# Antibody mutations against a Lactococcus cysteine hydrolase

The target is a YiiX/YebB-like N1pC/P60 family cysteine hydrolase from Lactococcus.

Target sequence: MIAITNRGISGSWHAGIVAPQYPKVTAESSPNTNGVRFQSNFEGRGKVGKYNVWQTGVKSTSVSQDWHAGHWAGRQAGKPYNFNFYRTNNRNSFYCSQLVWAAYMDVAKVNLNTSAYDIPGARAIHPSELLYNNKVQLIYRAK

Starting Fv, with heavy (H:) and light (L:) chains each numbered sequentially: VH: QVQLVQSGAEVKKPGSSVKVSCKASGGSLKNYIVSWVRQAPGQGLEWMGGIVFVGGITNYAQKFQGRVTITADESTSTAYMELSSLRSEDTAVYYCARKSFLEHYFLFWGQGTLVTVSS VL: DIQMTQSPSSLSASVGDRVTITCRASQSINELLNWYQQKPGKAPKLLIYAADLLQSGVPSRFSGSGSGTDFTLTISSLQPEDFATYYCQQAYKYPPTFGQGTKVEIK

The two are predicted to dock like this:
Amino acid sequence: MIAITNRGISGSWHAGIVAPQYPKVTAESSPNTNGVRFQSNFEGRGKVGKYNVWQTGVKSTSVSQDWHAGHWAGRQAGKPYNFNFYRTNNRNSFYCSQLVWAAYMDVAKVNLNTSAYDIPGARAIHPSELLYNNKVQLIYRAK
Amino acid sequence: QVQLVQSGAEVKKPGSSVKVSCKASGGSLKNYIVSWVRQAPGQGLEWMGGIVFVGGITNYAQKFQGRVTITADESTSTAYMELSSLRSEDTAVYYCARKSFLEHYFLFWGQGTLVTVSS
Amino acid sequence: DIQMTQSPSSLSASVGDRVTITCRASQSINELLNWYQQKPGKAPKLLIYAADLLQSGVPSRFSGSGSGTDFTLTISSLQPEDFATYYCQQAYKYPPTFGQGTKVEIK
């Protein structure tokens, strides 16, 4: 499961992936955590109510692939945050949506990138691309 | 409070270049993209391009590709926009605006820099 | 590039009027539409993002609606400080593009 929020007043988007290493956690990367960590209560860390929290699933992946993608993302815990948003092939550092994209690319060869924020010769994965994407389906939305 | 302070108004001749600065105060540009948006007199807003402040990756609107250069100086928290081969239709107010990569909107804007291109 | 078309280009209204401005995208942009207010000599000010979310400090008389290609900004009871030009902007993909603007003038 992919978790996405637009975080409210500042309008910053964020994303994570449900990780099977521990009960009820997500693997997430943030400047505030200096990179990839397990986090709990994704729904409550956004400004829930006024601001949206979504959970999406990839249409083409099996339950096993979803589990392995989440597990893969959890194995990146401790890696630093990636501030170079167009260096998405980097596996030594991650920004939030890059971590999710990389998990599905490496585990299932599903490319969740869209052209929305791409430039010639480089891709960027905005968290909204994990929601507004014909390869995913909405599972749950909290508002 | 973050403020974006731009360089002052300029009068230029056709065929010359202009370089406008945009300095952040009260905050850092490290996690941000700085965009340049212009507005001709009586006209709407037009995005010209932007730069990811760390790493210096740029993206330009096709209309300005080849004439615009956007750069960043991390040590001074300053972004620059240079427009070359100026024409009279380049007369406009030039704004810088900051957003996080993770934001879909421009919340913090500079005060604008009027560039007048006249013979 | 995604073209954004606003309607009307200008309007005259009185204090207390309900004002509606529309914005149409040349293709679906989901909910990724912003509204800005601009007064003469000033930079644009963000009012609404994600089609219907009010920016902090924006009065509740402003509201937004729409998804896909058709969007609306509504001012429920126009105030003297609301006479300005309003722009929509799509945030769905690069390049960000703006509507041509709607000037709201006092009648």

All structures and binding outcomes here are computed predictions, not measurements.

## H:Phe101 to Asn and H:Leu102 to Ile

For binding to the target, this pair is predicted to be very harmful. In the starting design, H:Phe101 lies against target Phe85, Tyr95, Ala124, Ile125 and His126, while H:Leu102 meets Cys96 and Pro127. The mutant cannot be placed reliably, perhaps because an amide poorly replaces a ring in such nonpolar surroundings, though either mutation could contribute.

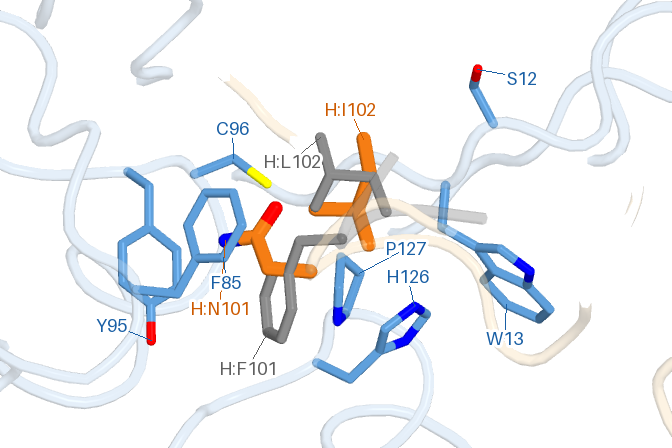
H:Phe101 to Asn and H:Leu102 to Ile near target Phe85, Tyr95 and Pro127, with old side chains gray, new ones orange and target residues blue. Dashes in these pictures mark polar contacts in a single prediction; only those that persist from model to model count as bonds in the text.

## H:Tyr105 to His and L:Glu31 to Asp

Binding is computed for these mutations, which together help it, and the design becomes the parent sequence. H:His105 still touches target Gly11 but lacks the tyrosine's hydrogen bonds to the Ser10 and Gly11 backbone. L:Asp31 keeps the hydrogen bond to target Tyr132. A shorter acid may cost less to hold still, but the contacts do not explain the gain.

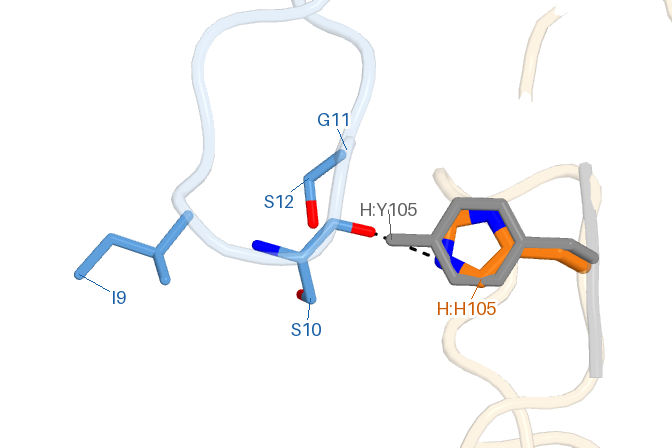
H:Tyr105 to His beside target Ser10 and Gly11.

## H:Val54 to Ile and H:Phe101 to Met

Once these mutations are made, the binder is expected to grip far more loosely than the parent sequence does. H:Ile54 preserves the contact with target Phe83. H:Met101 keeps target Phe85, Ala124 and the backbone hydrogen bond to His126, but no longer rests against Tyr95, Ile125 or His126. Hydrogen bonds gained elsewhere apparently cannot replace the broad aromatic face.

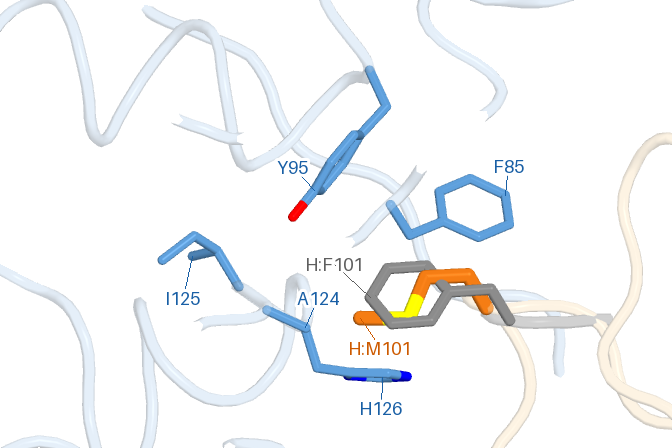
H:Phe101 to Met among target Phe85, Tyr95 and His126.

## H:Lys30 to Leu and L:Leu32 to Ile

For predicted binding, this pair is inconsequential. H:Leu30 meets target Phe83 as lysine does. L:Ile32 keeps target Tyr132 but loses Trp13, suggesting that this particular contact is dispensable. Neither mutation is retained.

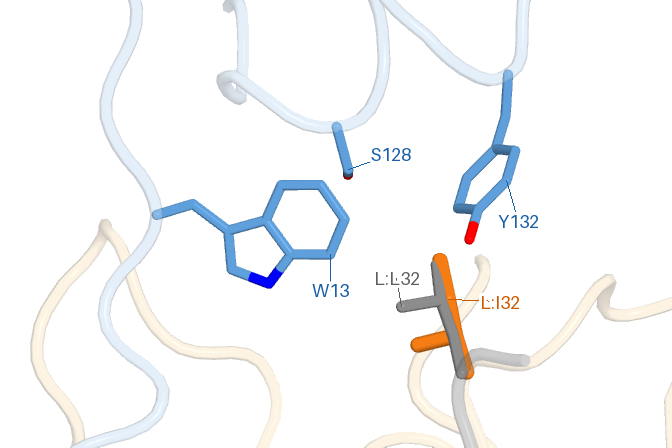
L:Leu32 to Ile near target Trp13 and Tyr132.

## H:Leu102 to Tyr and L:Asp31 to Gln

Binding is modelled for these mutations, which hurt it. H:Tyr102 gains a hydrogen bond to target Tyr81 but loses its backbone bond to His126, and L:Gln31 touches target Tyr132 without bonding to it. Despite new bonds elsewhere, contacts with target Trp13, Ala116 and Tyr117 are also lost, so the larger side chains may be shifting the whole fit.

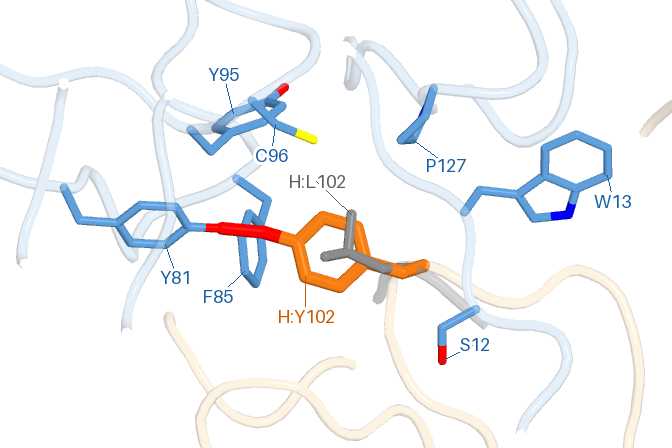
H:Leu102 to Tyr near target Tyr81, Cys96 and Pro127.

## H:Lys30 to Leu and L:Asn30 to Ser

With these mutations, the predicted grip is looser than that of the parent sequence. H:Leu30 still meets target Phe83 and L:Ser30 still meets target Tyr132, so the contacts offer no explanation. The earlier tolerance of H:Leu30, with a different partner, points tentatively to the serine.

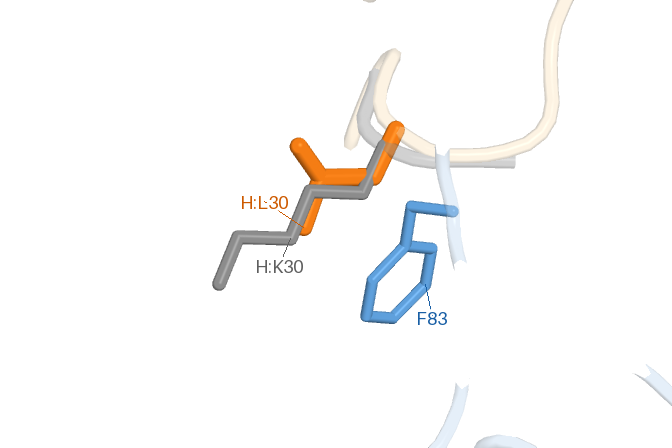
H:Lys30 to Leu beside target Phe83.

## L:Asn30 to Thr and L:Tyr94 to Pro

For binding to the target, this combination is computed to be harmful. L:Thr30 stays against target Tyr132. Proline has no backbone NH, and L:Pro94 loses the main-chain hydrogen bond with target Ala116. The bond from L:Ala91 to target Tyr117 and the contact of L:Lys93 with Ala116 also disappear, suggesting that CDR-L3 sits less well.

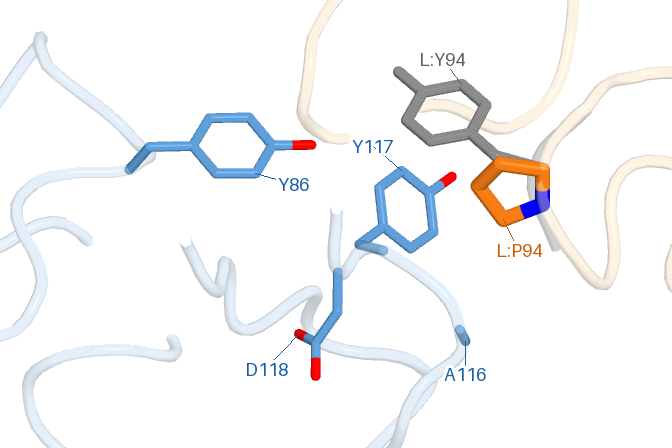
L:Tyr94 to Pro beside target Ala116 and Tyr117.

## H:Ile57 to Leu and H:His104 to Tyr

Binding is computed for this pair, which hurts it greatly. H:Leu57 keeps target Tyr86 and Ile119. H:Tyr104 retains the histidine's hydrogen bonds to target His126 and Ser128 but loses that to Tyr117, and L:Tyr94 loses its backbone bond with target Ala116. Although bonds form elsewhere, the larger ring probably disturbs a closely fitted polar network.

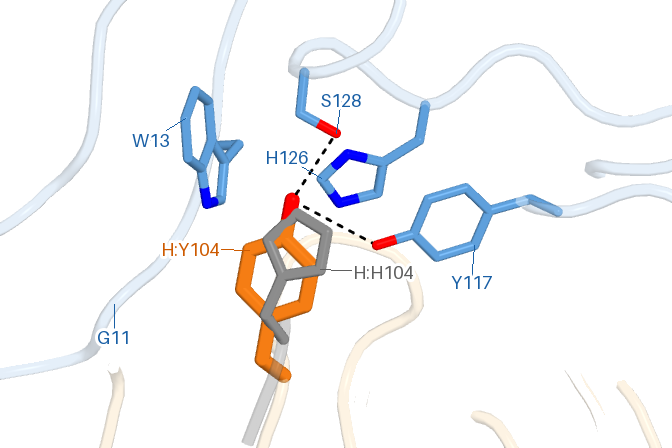
H:His104 to Tyr among target Trp13, Tyr117, His126 and Ser128.

## H:Val52 to Ala and H:Val54 to Gly

Once both valines are trimmed, the binder is expected to hold about as tightly as the parent sequence, which stays unchanged. Their contacts with target Phe83, Phe85 and Tyr86 become glancing, so this part of CDR-H2 seems to contribute little.

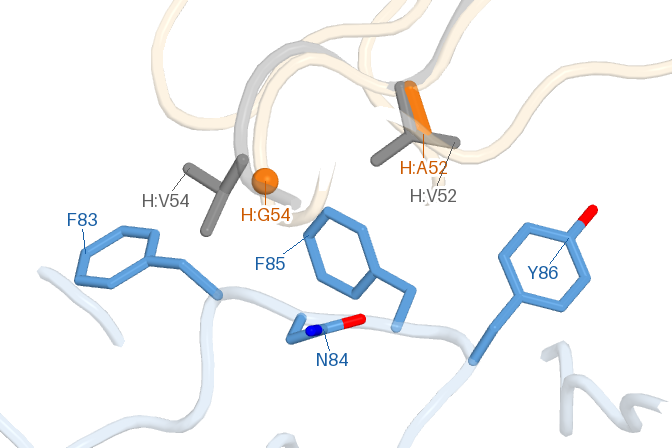
H:Val52 to Ala and H:Val54 to Gly near target Phe83, Phe85 and Tyr86.

## H:Leu102 to Phe and L:Lys93 to Ser

For modelled binding, these mutations are inconsequential, and neither is kept. H:Phe102 preserves the backbone bonds to target Trp13 and His126 and newly reaches Phe85 and Tyr95. However, H:Phe101 loses target Tyr95, so the neighbouring rings may simply trade surface. L:Ser93 still touches target Ala116.

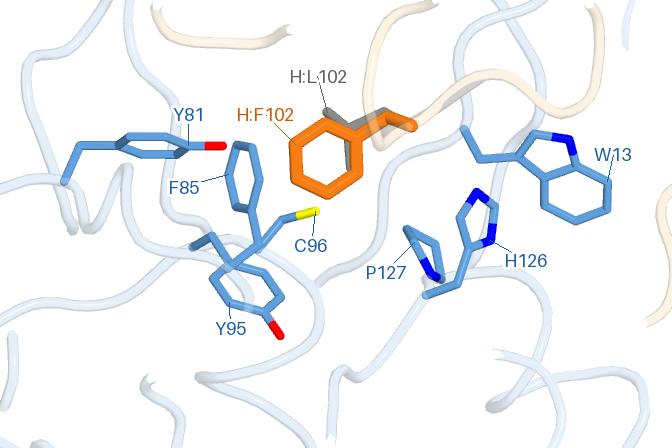
H:Leu102 to Phe near target Phe85, Tyr95 and Cys96.

## H:Phe101 to Ser and L:Leu32 to Val

Binding is modelled for this pair, which hurts it severely. No reliable bound arrangement emerges. Serine removes the ring that lies against target Phe85 and Tyr95, while valine shortens the side chain beside target Trp13 and Tyr132. Earlier designs make the missing ring the likelier cause.

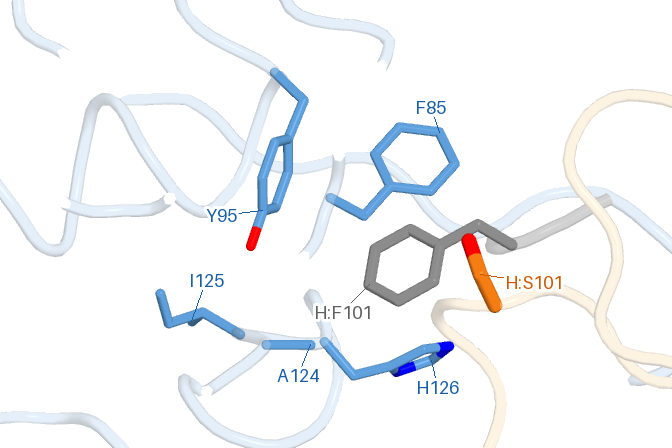
H:Phe101 to Ser near target Phe85, Tyr95 and Ile125.

## H:Leu102 to Phe and H:His105 to Tyr

With both mutations made, the predicted grip is about that of the parent sequence, which is retained. H:Phe102 again reaches target Phe85 and Tyr95, here losing its backbone bond to His126. The restored H:Tyr105 bonds to the backbone of target Gly11. These gains and losses may offset each other.

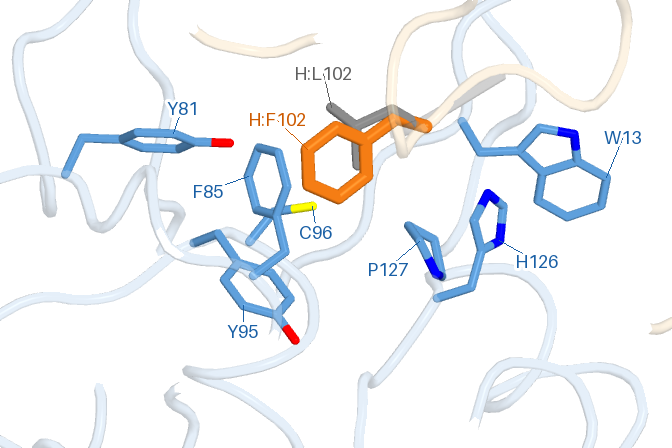
H:Leu102 to Phe among target Phe85, Tyr95 and His126.

## H:Lys30 to Trp and H:Phe101 to Met

For binding to the target, this pair is predicted to be highly damaging. H:Trp30 only grazes target Phe83, and H:Val54 loses its contact there. H:Met101 again gives up packing against target Tyr95, Ile125 and His126. Large losses with different partners implicate the methionine, though it is not tested alone.

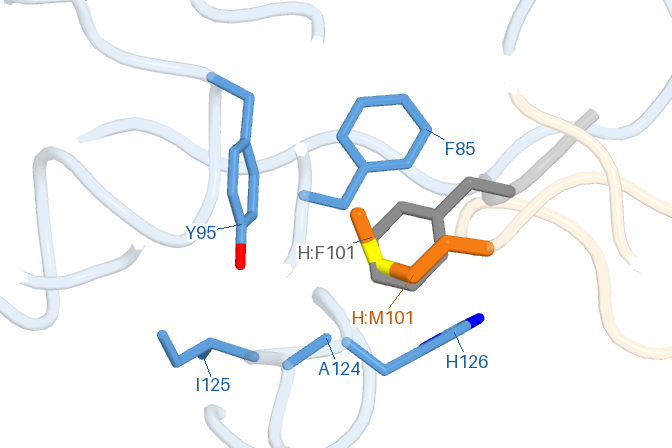
H:Phe101 to Met near target Tyr95, Ala124 and Ile125.

## H:Leu102 to Thr and L:Tyr92 to Arg

Binding is computed for these mutations, which help it, and both enter the parent sequence. H:Thr102 gives up target Cys96 but keeps Pro127 and the backbone bonds to Trp13 and His126, while H:His104 now also rests against target Ser128. Like the tyrosine, L:Arg92 only skims target Ala116 and Tyr117, and it also brushes Tyr132. The smaller threonine may let CDR-H3 settle, but the credit cannot be divided.

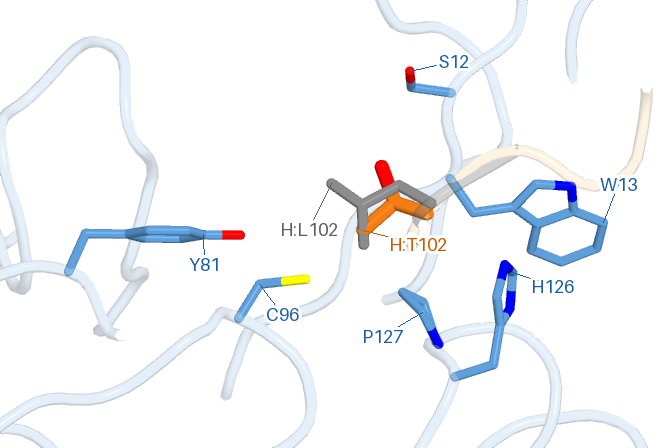
H:Leu102 to Thr near target Trp13, His126 and Pro127.

## H:Lys30 to Tyr and L:Lys93 to Ile

Once both lysines are replaced, the binder is expected to grip more loosely than the new parent sequence. H:Tyr30 keeps target Phe83 and L:Ile93 keeps target Ala116. The design sheds positive charge, but its contacts leave the decline unexplained.

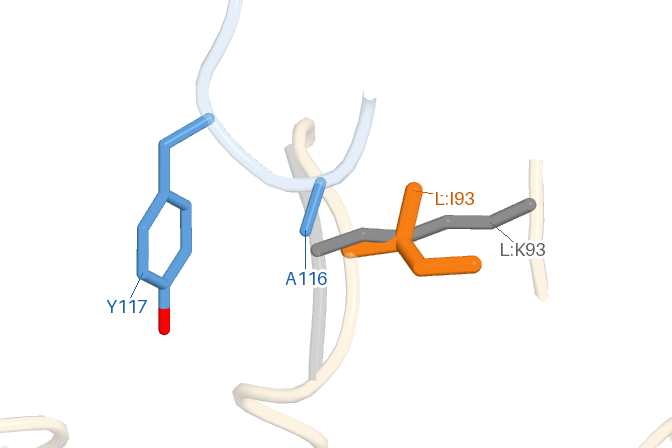
L:Lys93 to Ile beside target Ala116 and Tyr117.

## H:Thr58 to Asp and H:Thr102 to Val

For predicted binding, this pair is harmful. H:Asp58 remains at the fringe of target Ile119, H:Val102 reproduces the threonine's contacts, and H:Glu103 gains a hydrogen bond to target Ser12. No lost contact accounts for the result; the added charge or the missing hydroxyl could be responsible.

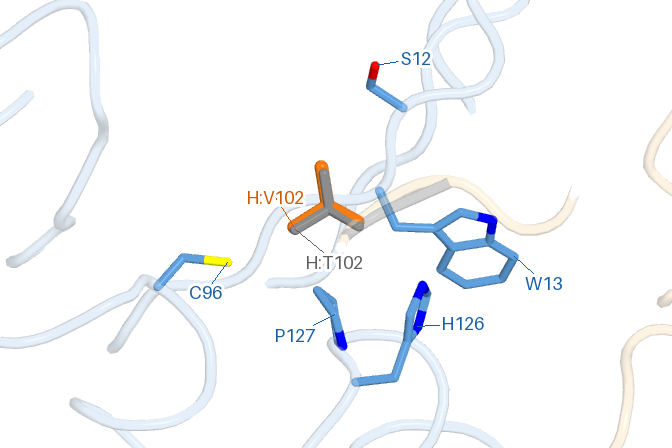
H:Thr102 to Val near target Ser12, Trp13 and Pro127.

## L:Tyr49 to Lys and L:Leu53 to Phe

Binding is modelled for these mutations, which neither help nor hurt it and are not kept. The framework residue L:Lys49 retains target Gly11 and bonds to the Ile9 backbone, while L:Phe53 exchanges target Lys50 for Gly8. H:Thr102 gains a bond to target Ser12 as H:His104 loses its packing against Ser128, apparently an even trade.

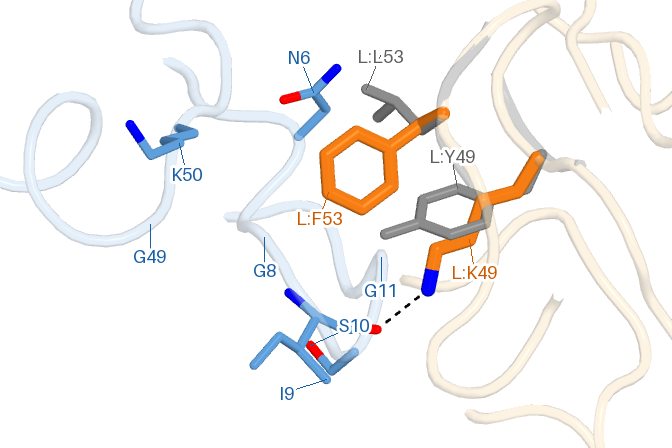
L:Tyr49 to Lys and L:Leu53 to Phe near target Gly8, Ile9, Gly11 and Lys50.

## The resulting design

The best design carries H:Leu102 to Thr, H:Tyr105 to His, L:Glu31 to Asp and L:Tyr92 to Arg. It is predicted to bind far better than the starting Fv, and its interface is modelled with confidence.

Final sequence: VH: QVQLVQSGAEVKKPGSSVKVSCKASGGSLKNYIVSWVRQAPGQGLEWMGGIVFVGGITNYAQKFQGRVTITADESTSTAYMELSSLRSEDTAVYYCARKSFTEHHFLFWGQGTLVTVSS VL: DIQMTQSPSSLSASVGDRVTITCRASQSINDLLNWYQQKPGKAPKLLIYAADLLQSGVPSRFSGSGSGTDFTLTISSLQPEDFATYYCQQARKYPPTFGQGTKVEIK

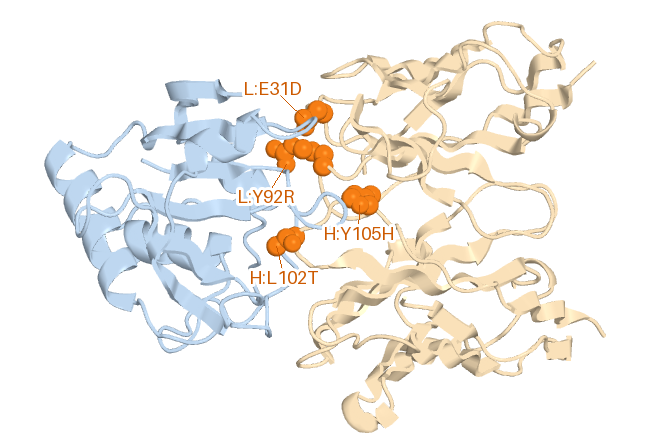
The final complex, with the target pale blue, the binder pale orange and side chains that differ from the start as orange spheres.

## What the target wants

Because the mutations come in pairs, preferences at single positions are inferences. The predictions favor an interface centred on CDR-H3, with the ring of H:Phe101 against target Phe85, Tyr95 and His126, and the compact, polar H:His104 bonded to target Tyr117, His126 and Ser128. Between them, they favor a small H:Thr102 whose backbone pairs with target Trp13 and His126; aromatic bulk there brings no gain.

Around this core, they favor L:Asn30 and the hydrogen-bonding L:Asp31 at target Tyr132, and an L:Tyr94 backbone free to bond with target Ala116. H:His105 and L:Arg92 belong to favorable pairs, while H:Val52, H:Val54, L:Tyr49 and L:Leu53 appear replaceable.

The predictions argue against removing the H:Phe101 ring, enlarging H:His104 or replacing L:Tyr94 with proline, and they show no reward for making H:Lys30 or L:Lys93 more hydrophobic.